Substitutions in a minibinder against a dinitrogenase cofactor biosynthesis protein

The target is a bacterial dinitrogenase iron-molybdenum cofactor biosynthesis domain-containing protein.

Target sequence: MKICLPTEGKNGLSEVVHNHFGSAKYFTIYDTSLKLIEIIKNDNEHHEHGSCNPVGSISKYNIDAIMTNGMGRRAVQKLNDDGIKVYLLDGNTVNEAIKNFETNKLTELTSENACGGHGCH

Starting binder sequence: NNHNHDDDEYFTDDDYDWEIDNAEYLLHEFRRARKGSRLKRQTRRELQEILRKLRRMIRKAKKNGKYKYYRELSRIYREIIRALRRNQ

The predicted pose of the binder on its target:
């Protein structure tokens, strides 16, 4: 299972998670089966790899889930349509977030409970 | 021609949908964040950073006849500018 976390840097398991998925400088991908980490730079402002958005940028990495402290409703729906689950982050570091995911029932963000579009609260 | 030049830049419908959704989400978080908090400062920076991309997307939406996106992005852009000025 591959889990994508927004991170402030590239220090792996000890790295600090970032609050907003789309604005993270890096994505840290954890493979729970292999116990391996891959770190990618988020450079969605410059159309690298033919994608101008972070969801498109991670699509080639076969992500099963992402973690975030919040995300817009439409983005959550698009990810779910692509078979990617979205979870609320619980923890301050990548390692803490992974442990909480593996041992806890994390809150899943859905189109119903995520903040979206016009009238977002 | 240059692939990163404005003349060659292309945004898909997914790109527009993401940016609209993300911009509105960030604006909502910015308005809710406590004055003086780290979240308020971080979200302010993020809103400021996307303004340049939003300007490019608005121009391309108009040029390419994507008038629904043009109108929606233009509204959001103005709302971001207003929010940033009001919350200095």
């Amino acid at each position: 299972m591959k889990i994508c976390l927004p991170t402030e840097g590239k220090n792996g398991l000890s790295e600090v998670v970032h609050n907003h998925f789309g604005s993270a400088k890096y994505f840290t991908i954890y493979d729970t089966s292999l116990k391996l980490i891959e770190i990618i730079k988020n450079d969605n402002e410059h159309h690298e790899h033919g994608s101008c958005n972070p969801v498109g940028s991670i699509s080639k990495y076969n992500i099963d889930a992402i973690m975030t402290n919040g995300m817009g409703r439409r983005a959550v729906q698009k990810l779910n349509d692509d078979g990617i689950k979205v979870y609320l982050l619980d923890g301050n570091t990548v390692n803490e977030a992974i442990k909480n995911f593996e041992t806890n029932k994390l809150t899943e963000l859905t189109s119903e409970n995520a903040c979206g579009g016009h009238g977002c609260h | 021609n240059n692939h990163n030049h404005d003349d060659d830049e292309y945004f898909t419908d997914d790109d527009y949908d993401w940016e609209i959704d993300n911009a509105e989400y960030l604006l909502h978080e910015f308005r809710r964040a406590r004055k003086g908090s780290r979240l308020k400062r971080q979200t302010r920076r993020e809103l400021q950073e996307i303004l340049r991309k939003l300007r490019r997307m608005i121009r391309k939406a108009k040029k390419n006849g994507k008038y629904k996106y043009y109108r929606e992005l233009s509204r959001i852009y103005r709302e971001i500018i207003r929010a940033l000025r009001r919350n200095q």

None of these binders has been made or assayed; all structures and binding effects are computed predictions.

The first step is D17N/W18M/D21S/N22H, in the binder's first helix. Asp17 grazes target Arg74, Trp18 lies against target Gly22, Asn53, Pro54, Val55 and Ala75, Asp21 forms a salt bridge with Arg74, and Asn22 has no steady partner. All told, the variant is predicted to bind more strongly, and it becomes the incumbent. Met18 fits against the target's Asn53, Val55, Arg74, Ala75 and Lys78, while Asn17, Ser21 and His22 hydrogen-bond to target Arg74, the Ala75 backbone and Ser23, respectively. Binder Glu72 takes over the salt bridge, and binder Ile20 and Leu39 gain contacts. The wider polar network may help, but no single substitution can be credited.

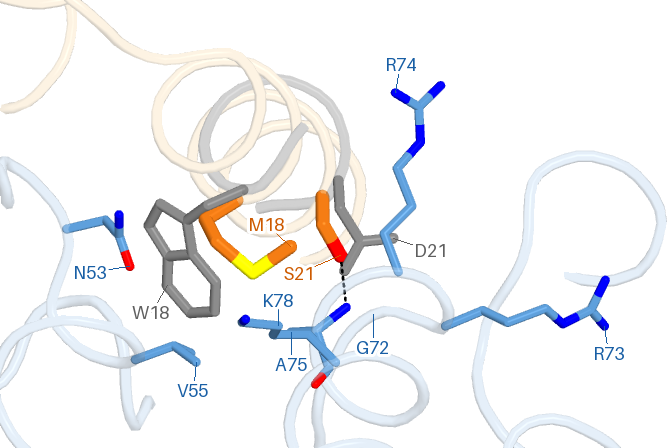
W18M and D21S near target Val55, Arg74 and Ala75, with old side chains gray, new ones orange and target residues blue. Each close-up shows one of several predicted models, with close polar atoms joined by dashes; the text follows the consensus of the predictions, so the two can differ.

E29S shortens a first-helix glutamate that only brushes target His20. It yields a binder predicted to grip the target more firmly than the incumbent, and is kept. Ser29 rests against His20 and hydrogen-bonds to it, probably because a short side chain places its hydroxyl where the longer glutamate could not settle.

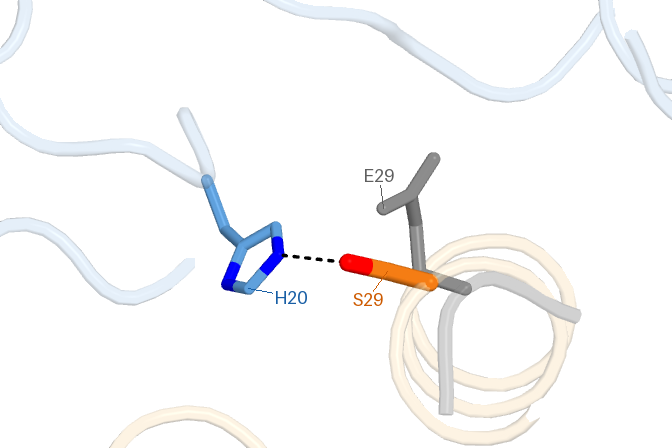
E29S beside target His20.

E72V, in the third helix, removes the carboxylate paired with target Arg74. As a result, predicted affinity falls sharply. No reliable binding arrangement emerges. Valine cannot balance the arginine's charge, which suggests that this pairing matters.

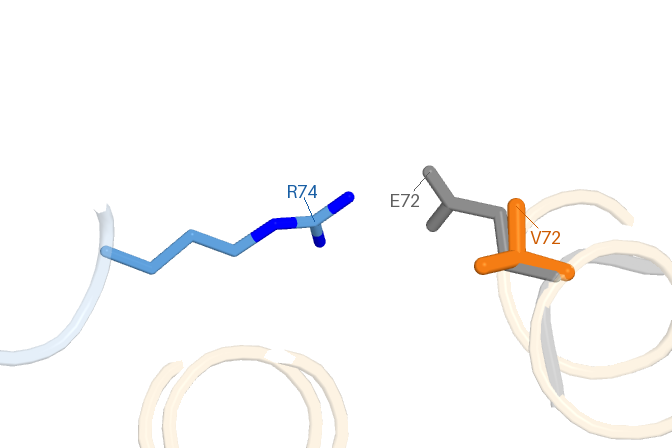
E72V near target Arg74, with the variant superimposed on the earlier pose.

E46K reverses the charge of a second-helix residue that hydrogen-bonds to target His18, His20 and Ser23. If it goes ahead, the incumbent is predicted to be by far the better binder. The variant finds no convincing placement. Lysine's amine only donates hydrogen bonds, and this cluster probably needs an acceptor.

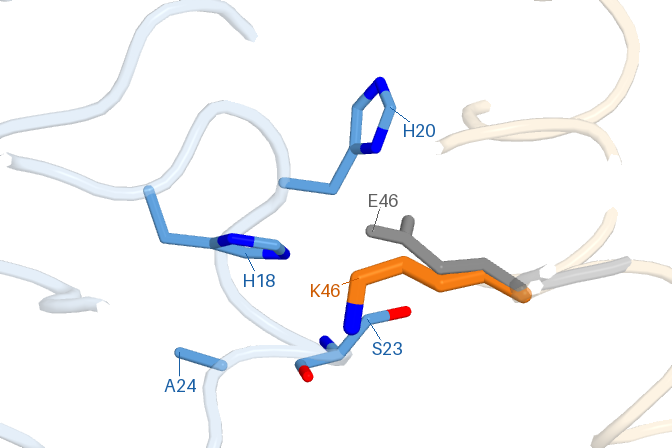
E46K near target His18, His20 and Ser23, overlaid on the earlier pose.

E9V/H22L replaces loop residue Glu9, which bonds to target His47, and His22, which touches target Gly22 and bonds to Ser23. Overall, the variant is predicted to bind more weakly. Val9 has no lasting contact and Leu22 keeps only Gly22. Neither side chain can hydrogen-bond, so either loss could be responsible.

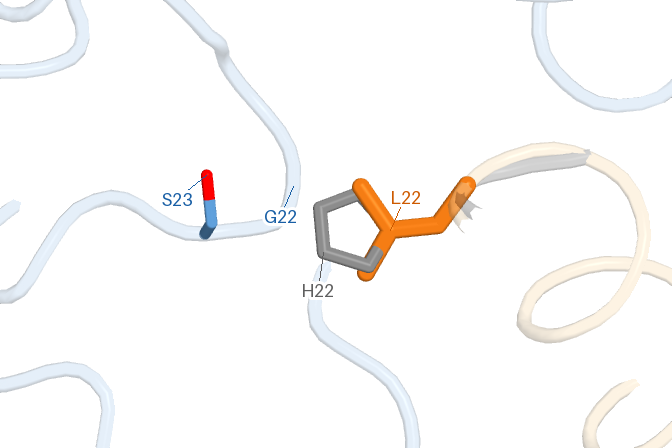
H22L beside target Gly22 and Ser23.

D15P alters a first-helix aspartate that hydrogen-bonds to target Asn53 and the Cys52 backbone. It yields a binder expected to hold the target far less firmly. Pro15 makes no stable contact, binder Phe11 leaves Cys52, and binder His22 loses its bond to Ser23. Proline lacks the polar group and may also distort the helix.

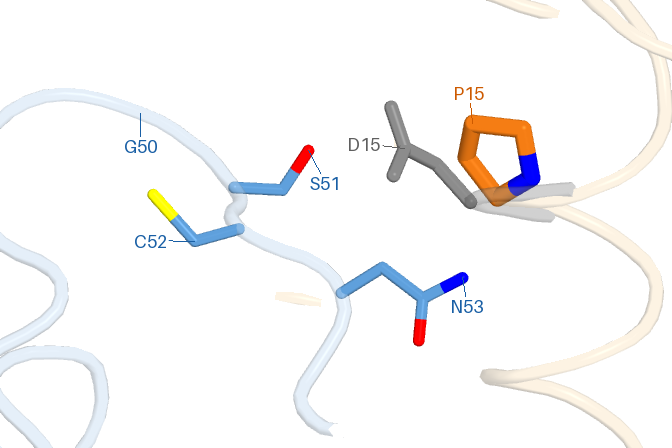
D15P near target Cys52 and Asn53.

F11D exchanges the loop phenylalanine lying against target Cys52 for an acid. With this substitution, computed affinity drops steeply. Asp11 finds no partner, binder Asp15 and Lys53 lose contacts with Cys52, and the bond from binder His22 to target Ser23 disappears. The nonpolar ring seems to steady the target loop for its neighbours.

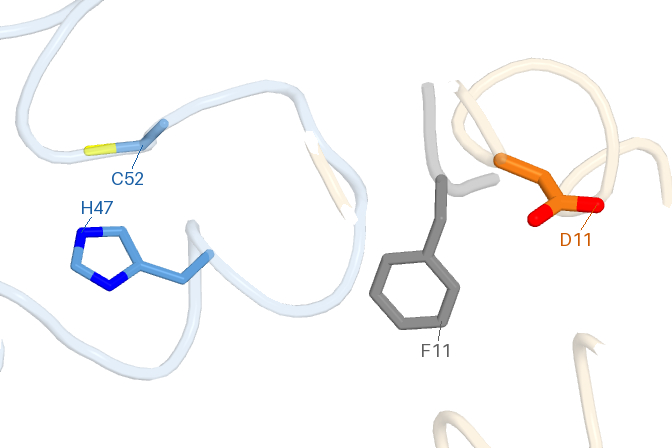
F11D near target His47 and Cys52.

M18R/E24N changes Met18, seated against target Val55 and Ala75 between Arg74 and Lys78, and Glu24, which skims target Gly116 and Gly117. Were it adopted, the incumbent would be the much stronger binder by prediction. The complex cannot be modelled with confidence. An arginine on a partly nonpolar patch flanked by positive charges is the likelier cause, though it is not tested alone.

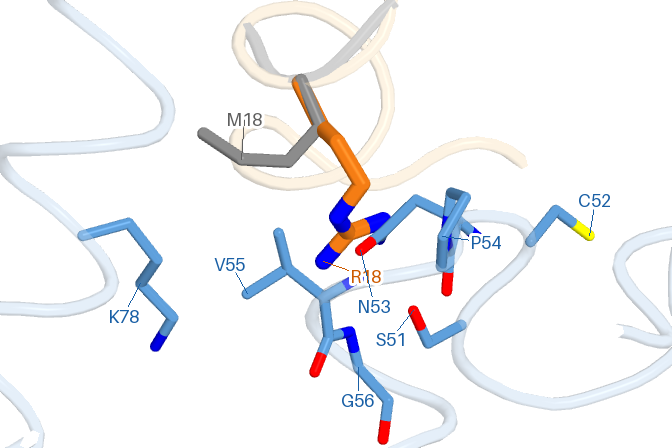
M18R near target Asn53, Val55 and Lys78, superimposed on the earlier pose.

D15F/R38I/L39F/E46K replaces Asp15, bonded to target Cys52 and Asn53, and three second-helix residues: Arg38, just reaching target Glu8; Leu39, against target Asn19; and Glu46, at the target's histidine pair. All told, the variant is predicted to bind far more weakly. It has no dependable pose. E46K does this by itself, so little is learned about the other three.

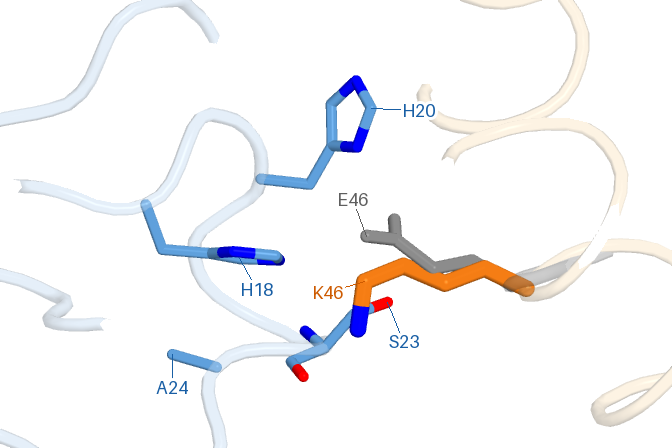
E46K near target His18, His20 and Ser23, with the variant overlaid on the earlier pose.

D15N/H22F/L26F/E46Y alters Asp15 at target Cys52 and Asn53, His22 at target Ser23, Leu26 at target His20, and Glu46, which bonds to both of the latter. It yields a binder with a much looser predicted grip. Its placement is uncertain. Three new aromatic rings may crowd the His20–Ser23 region while displacing polar partners, but their effects cannot be separated.

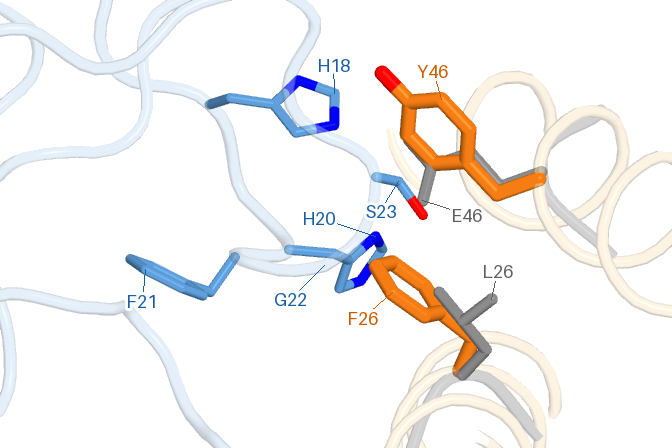
E46Y and L26F near target His18, His20 and Ser23, superimposed on the earlier pose.

E24V/E46Q removes two binder charges, one at the fringe of target Gly116 and Gly117, the other at target His18, His20 and Ser23. As a result, predicted affinity decreases. The binder docks differently, with Val24 against target Gly119, and Gln46 touching target Asp90 and bonding to the Leu89 backbone. Glutamine is close to glutamate in size, so charge at position 46 may help fix the pose, although Val24 could contribute.

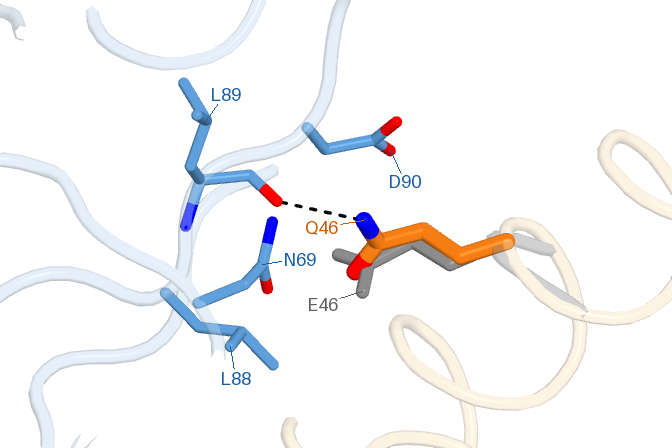
E46Q near target Leu89 and Asp90, with the old binder placed on the new pose.

M18W/S21D/H28D/R59K restores two starting residues and changes two others. Met18 sits on target Val55 and Ala75, Ser21 bonds to the target backbone at Gly72 and Ala75, His28 lies against target Cys115 and Cys120, and Arg59 has no steady contact. If this goes ahead, the incumbent is predicted to remain much the better binder. Trp18 and Asp21 recover most of their original contacts, but binder Asn17 loses its bond to target Arg74 and binder Ile20 its packing there. Asp28 only grazes the cysteines, and Lys59 stays free. Poorer coverage of both Arg74 and the cysteines may explain the decline.

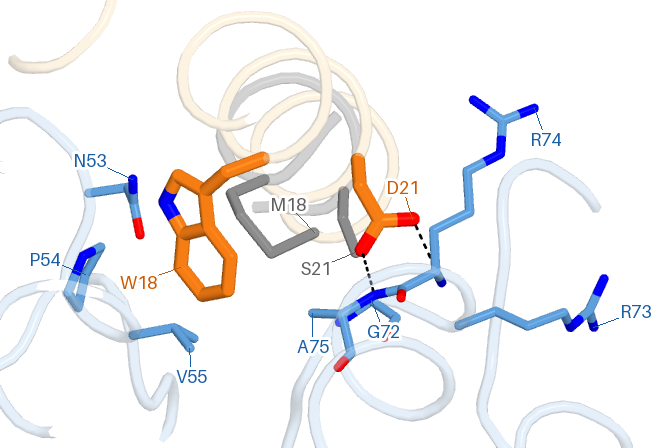
M18W and S21D near target Val55, Arg74 and Ala75.

E46D shortens the acid bonded to target His18, His20 and Ser23 by one carbon. On balance, the variant is predicted to bind about as well, and the incumbent stays. Asp46 touches all three but bonds only to His18. Binder Tyr25 and Gln42 gain bonds to target His20 and the Asn19 backbone, while binder Ser21 and Ser29 each lose one. Retaining the charge appears to matter more than the exact bonding pattern.

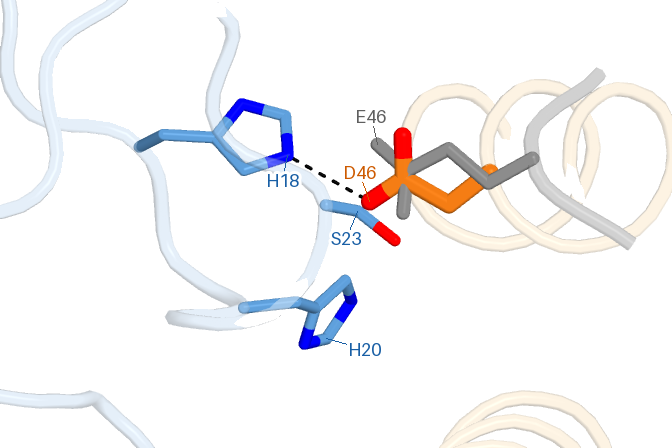
E46D beside target His18, His20 and Ser23.

E9L/E72D replaces Glu9, bonded to target His47, and Glu72, paired with target Arg74. It yields a binder predicted to grip less firmly. Asp72 preserves the salt bridge, but Leu9 only skirts target His49 and Gly50. Binder His22 loses its bond to target Ser23, while binder Glu24 gains one to the target's Gly117 backbone. As with E9V, the lost His47 bond is a possible cause, though the shorter acid may share the cost.

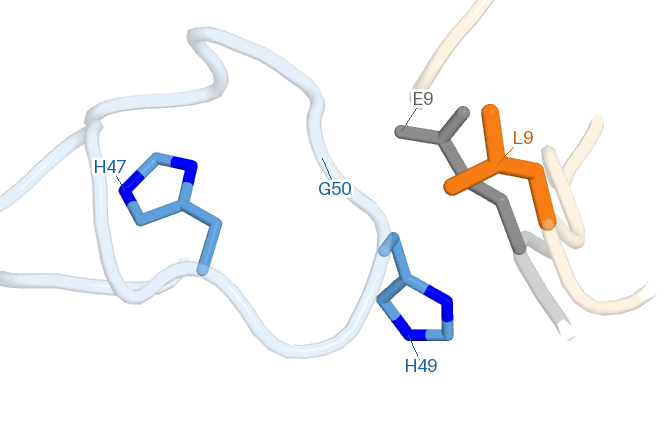
E9L near target His47, His49 and Gly50.

L39D puts an acid in place of the leucine resting on target Asn19. As a result, modelled affinity declines. Asp39 hydrogen-bonds to Asn19, but binder Ser29 loses its bond to target His20. The new bond evidently fails to repay that loss and the missing nonpolar contact.

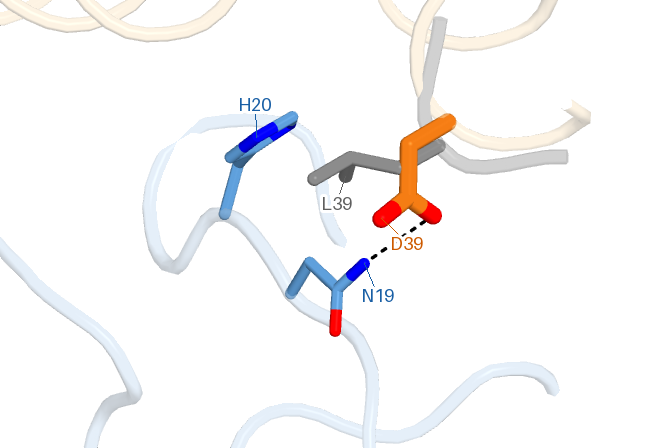
L39D beside target Asn19 and His20.

D8S/Y25N/S29L/R38K changes Tyr25, which spans target His20, Gly70, Met71 and Cys115, and Ser29, bonded to His20. Asp8 has no steady partner, and Arg38 just reaches target Glu8. Should it go ahead, the incumbent is expected to bind far better. No trustworthy complex is obtained. Losing the broad tyrosine ring and the serine hydroxyl plausibly undermines the His20 site, but neither change is isolated.

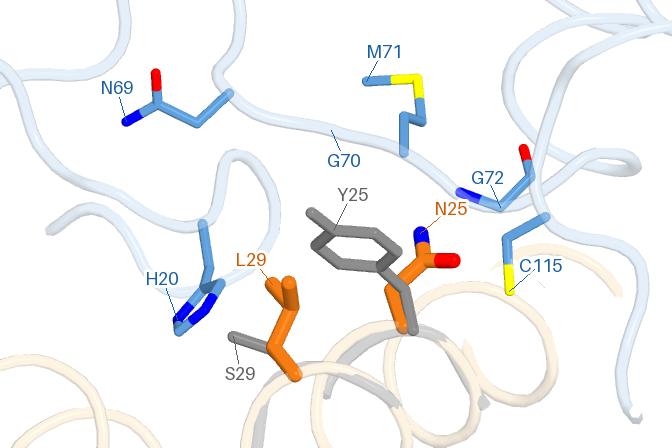
Y25N and S29L near target His20, Met71 and Cys115, overlaid on the earlier pose.

I50A/K62R alters two second-helix residues, neither in steady contact with the target. All told, the variant is predicted to bind more strongly, and it becomes the incumbent. Ala50 and Arg62 make no steady contact either, so the contacts do not explain the gain.

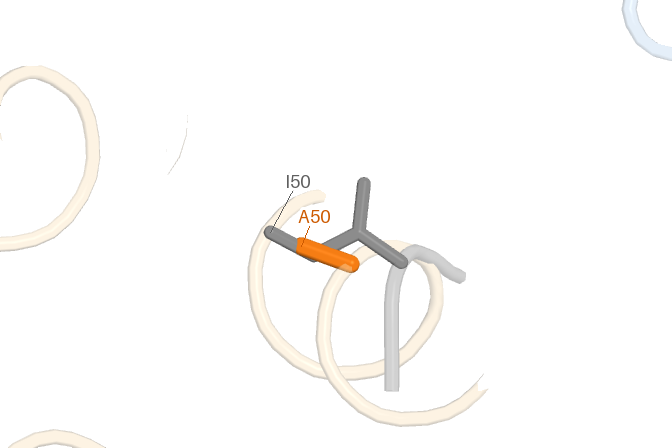
I50A, with no target residue close enough to be drawn.

F11T/D14K/M18W/R38K replaces Phe11 at target Cys52, Met18 at target Val55 and Ala75, and Asp14 and Arg38, which now form salt bridges with target Lys78 and Glu8. It yields a binder whose predicted grip is far weaker. The pose shifts: Lys14 pairs with target Asp82, and Trp18 reaches target Phe21 and Met71. Thr11 and Lys38 lack partners, and binder Asp15 and Lys53 let go of Cys52. This release resembles that with F11D, suggesting a role for the missing ring, although the other substitutions may contribute.

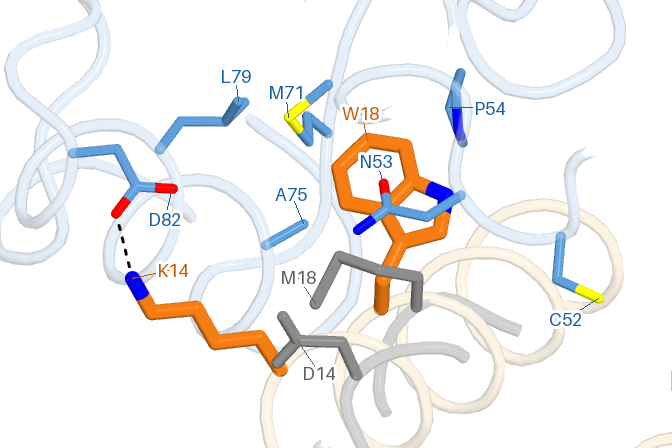
M18W and D14K near target Pro54, Met71, Ala75 and Asp82.

The best design overall carries D17N/W18M/D21S/N22H/E29S/I50A/K62R. It is predicted to bind far more strongly than the starting design, with a confidently modelled interface.

Final binder sequence: NNHNHDDDEYFTDDDYNMEISHAEYLLHSFRRARKGSRLKRQTRRELQEALRKLRRMIRKARKNGKYKYYRELSRIYREIIRALRRNQ

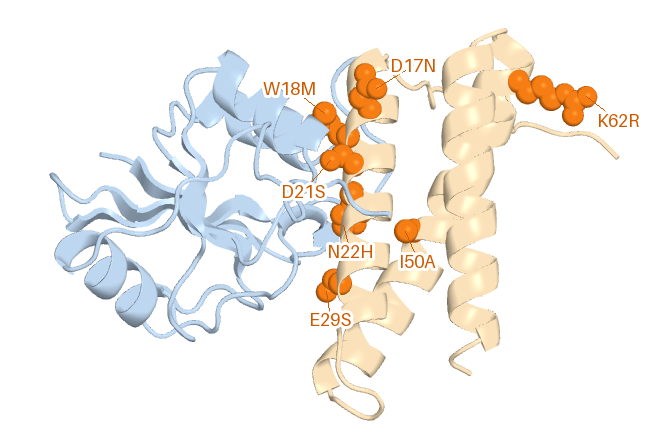
The final complex, with the target pale blue, the binder pale orange and side chains that differ from the start as orange spheres.

The predictions favor a binder that engages three parts of this target. At target His18, His20 and Ser23, they favor an acid at binder position 46, either glutamate or aspartate, with a small hydroxyl at 29 and leucine at 39 against neighbouring Asn19. At the target's Cys52 loop, they favor a nonpolar ring at binder position 11 and aspartate at 15. Around target Arg74, they favor an acid at binder position 72. Support for Asn17, Met18, Ser21 and His22 in the binder comes only from combined substitutions, as does that for Glu9, Tyr25 and His28.

The changes to avoid, on these predictions, are a positive charge at position 46, valine at 72, proline at 15, and an acid at 11 or 39. Arginine or tryptophan at 18 and neutral residues at 46 are also suspect, though never changed alone.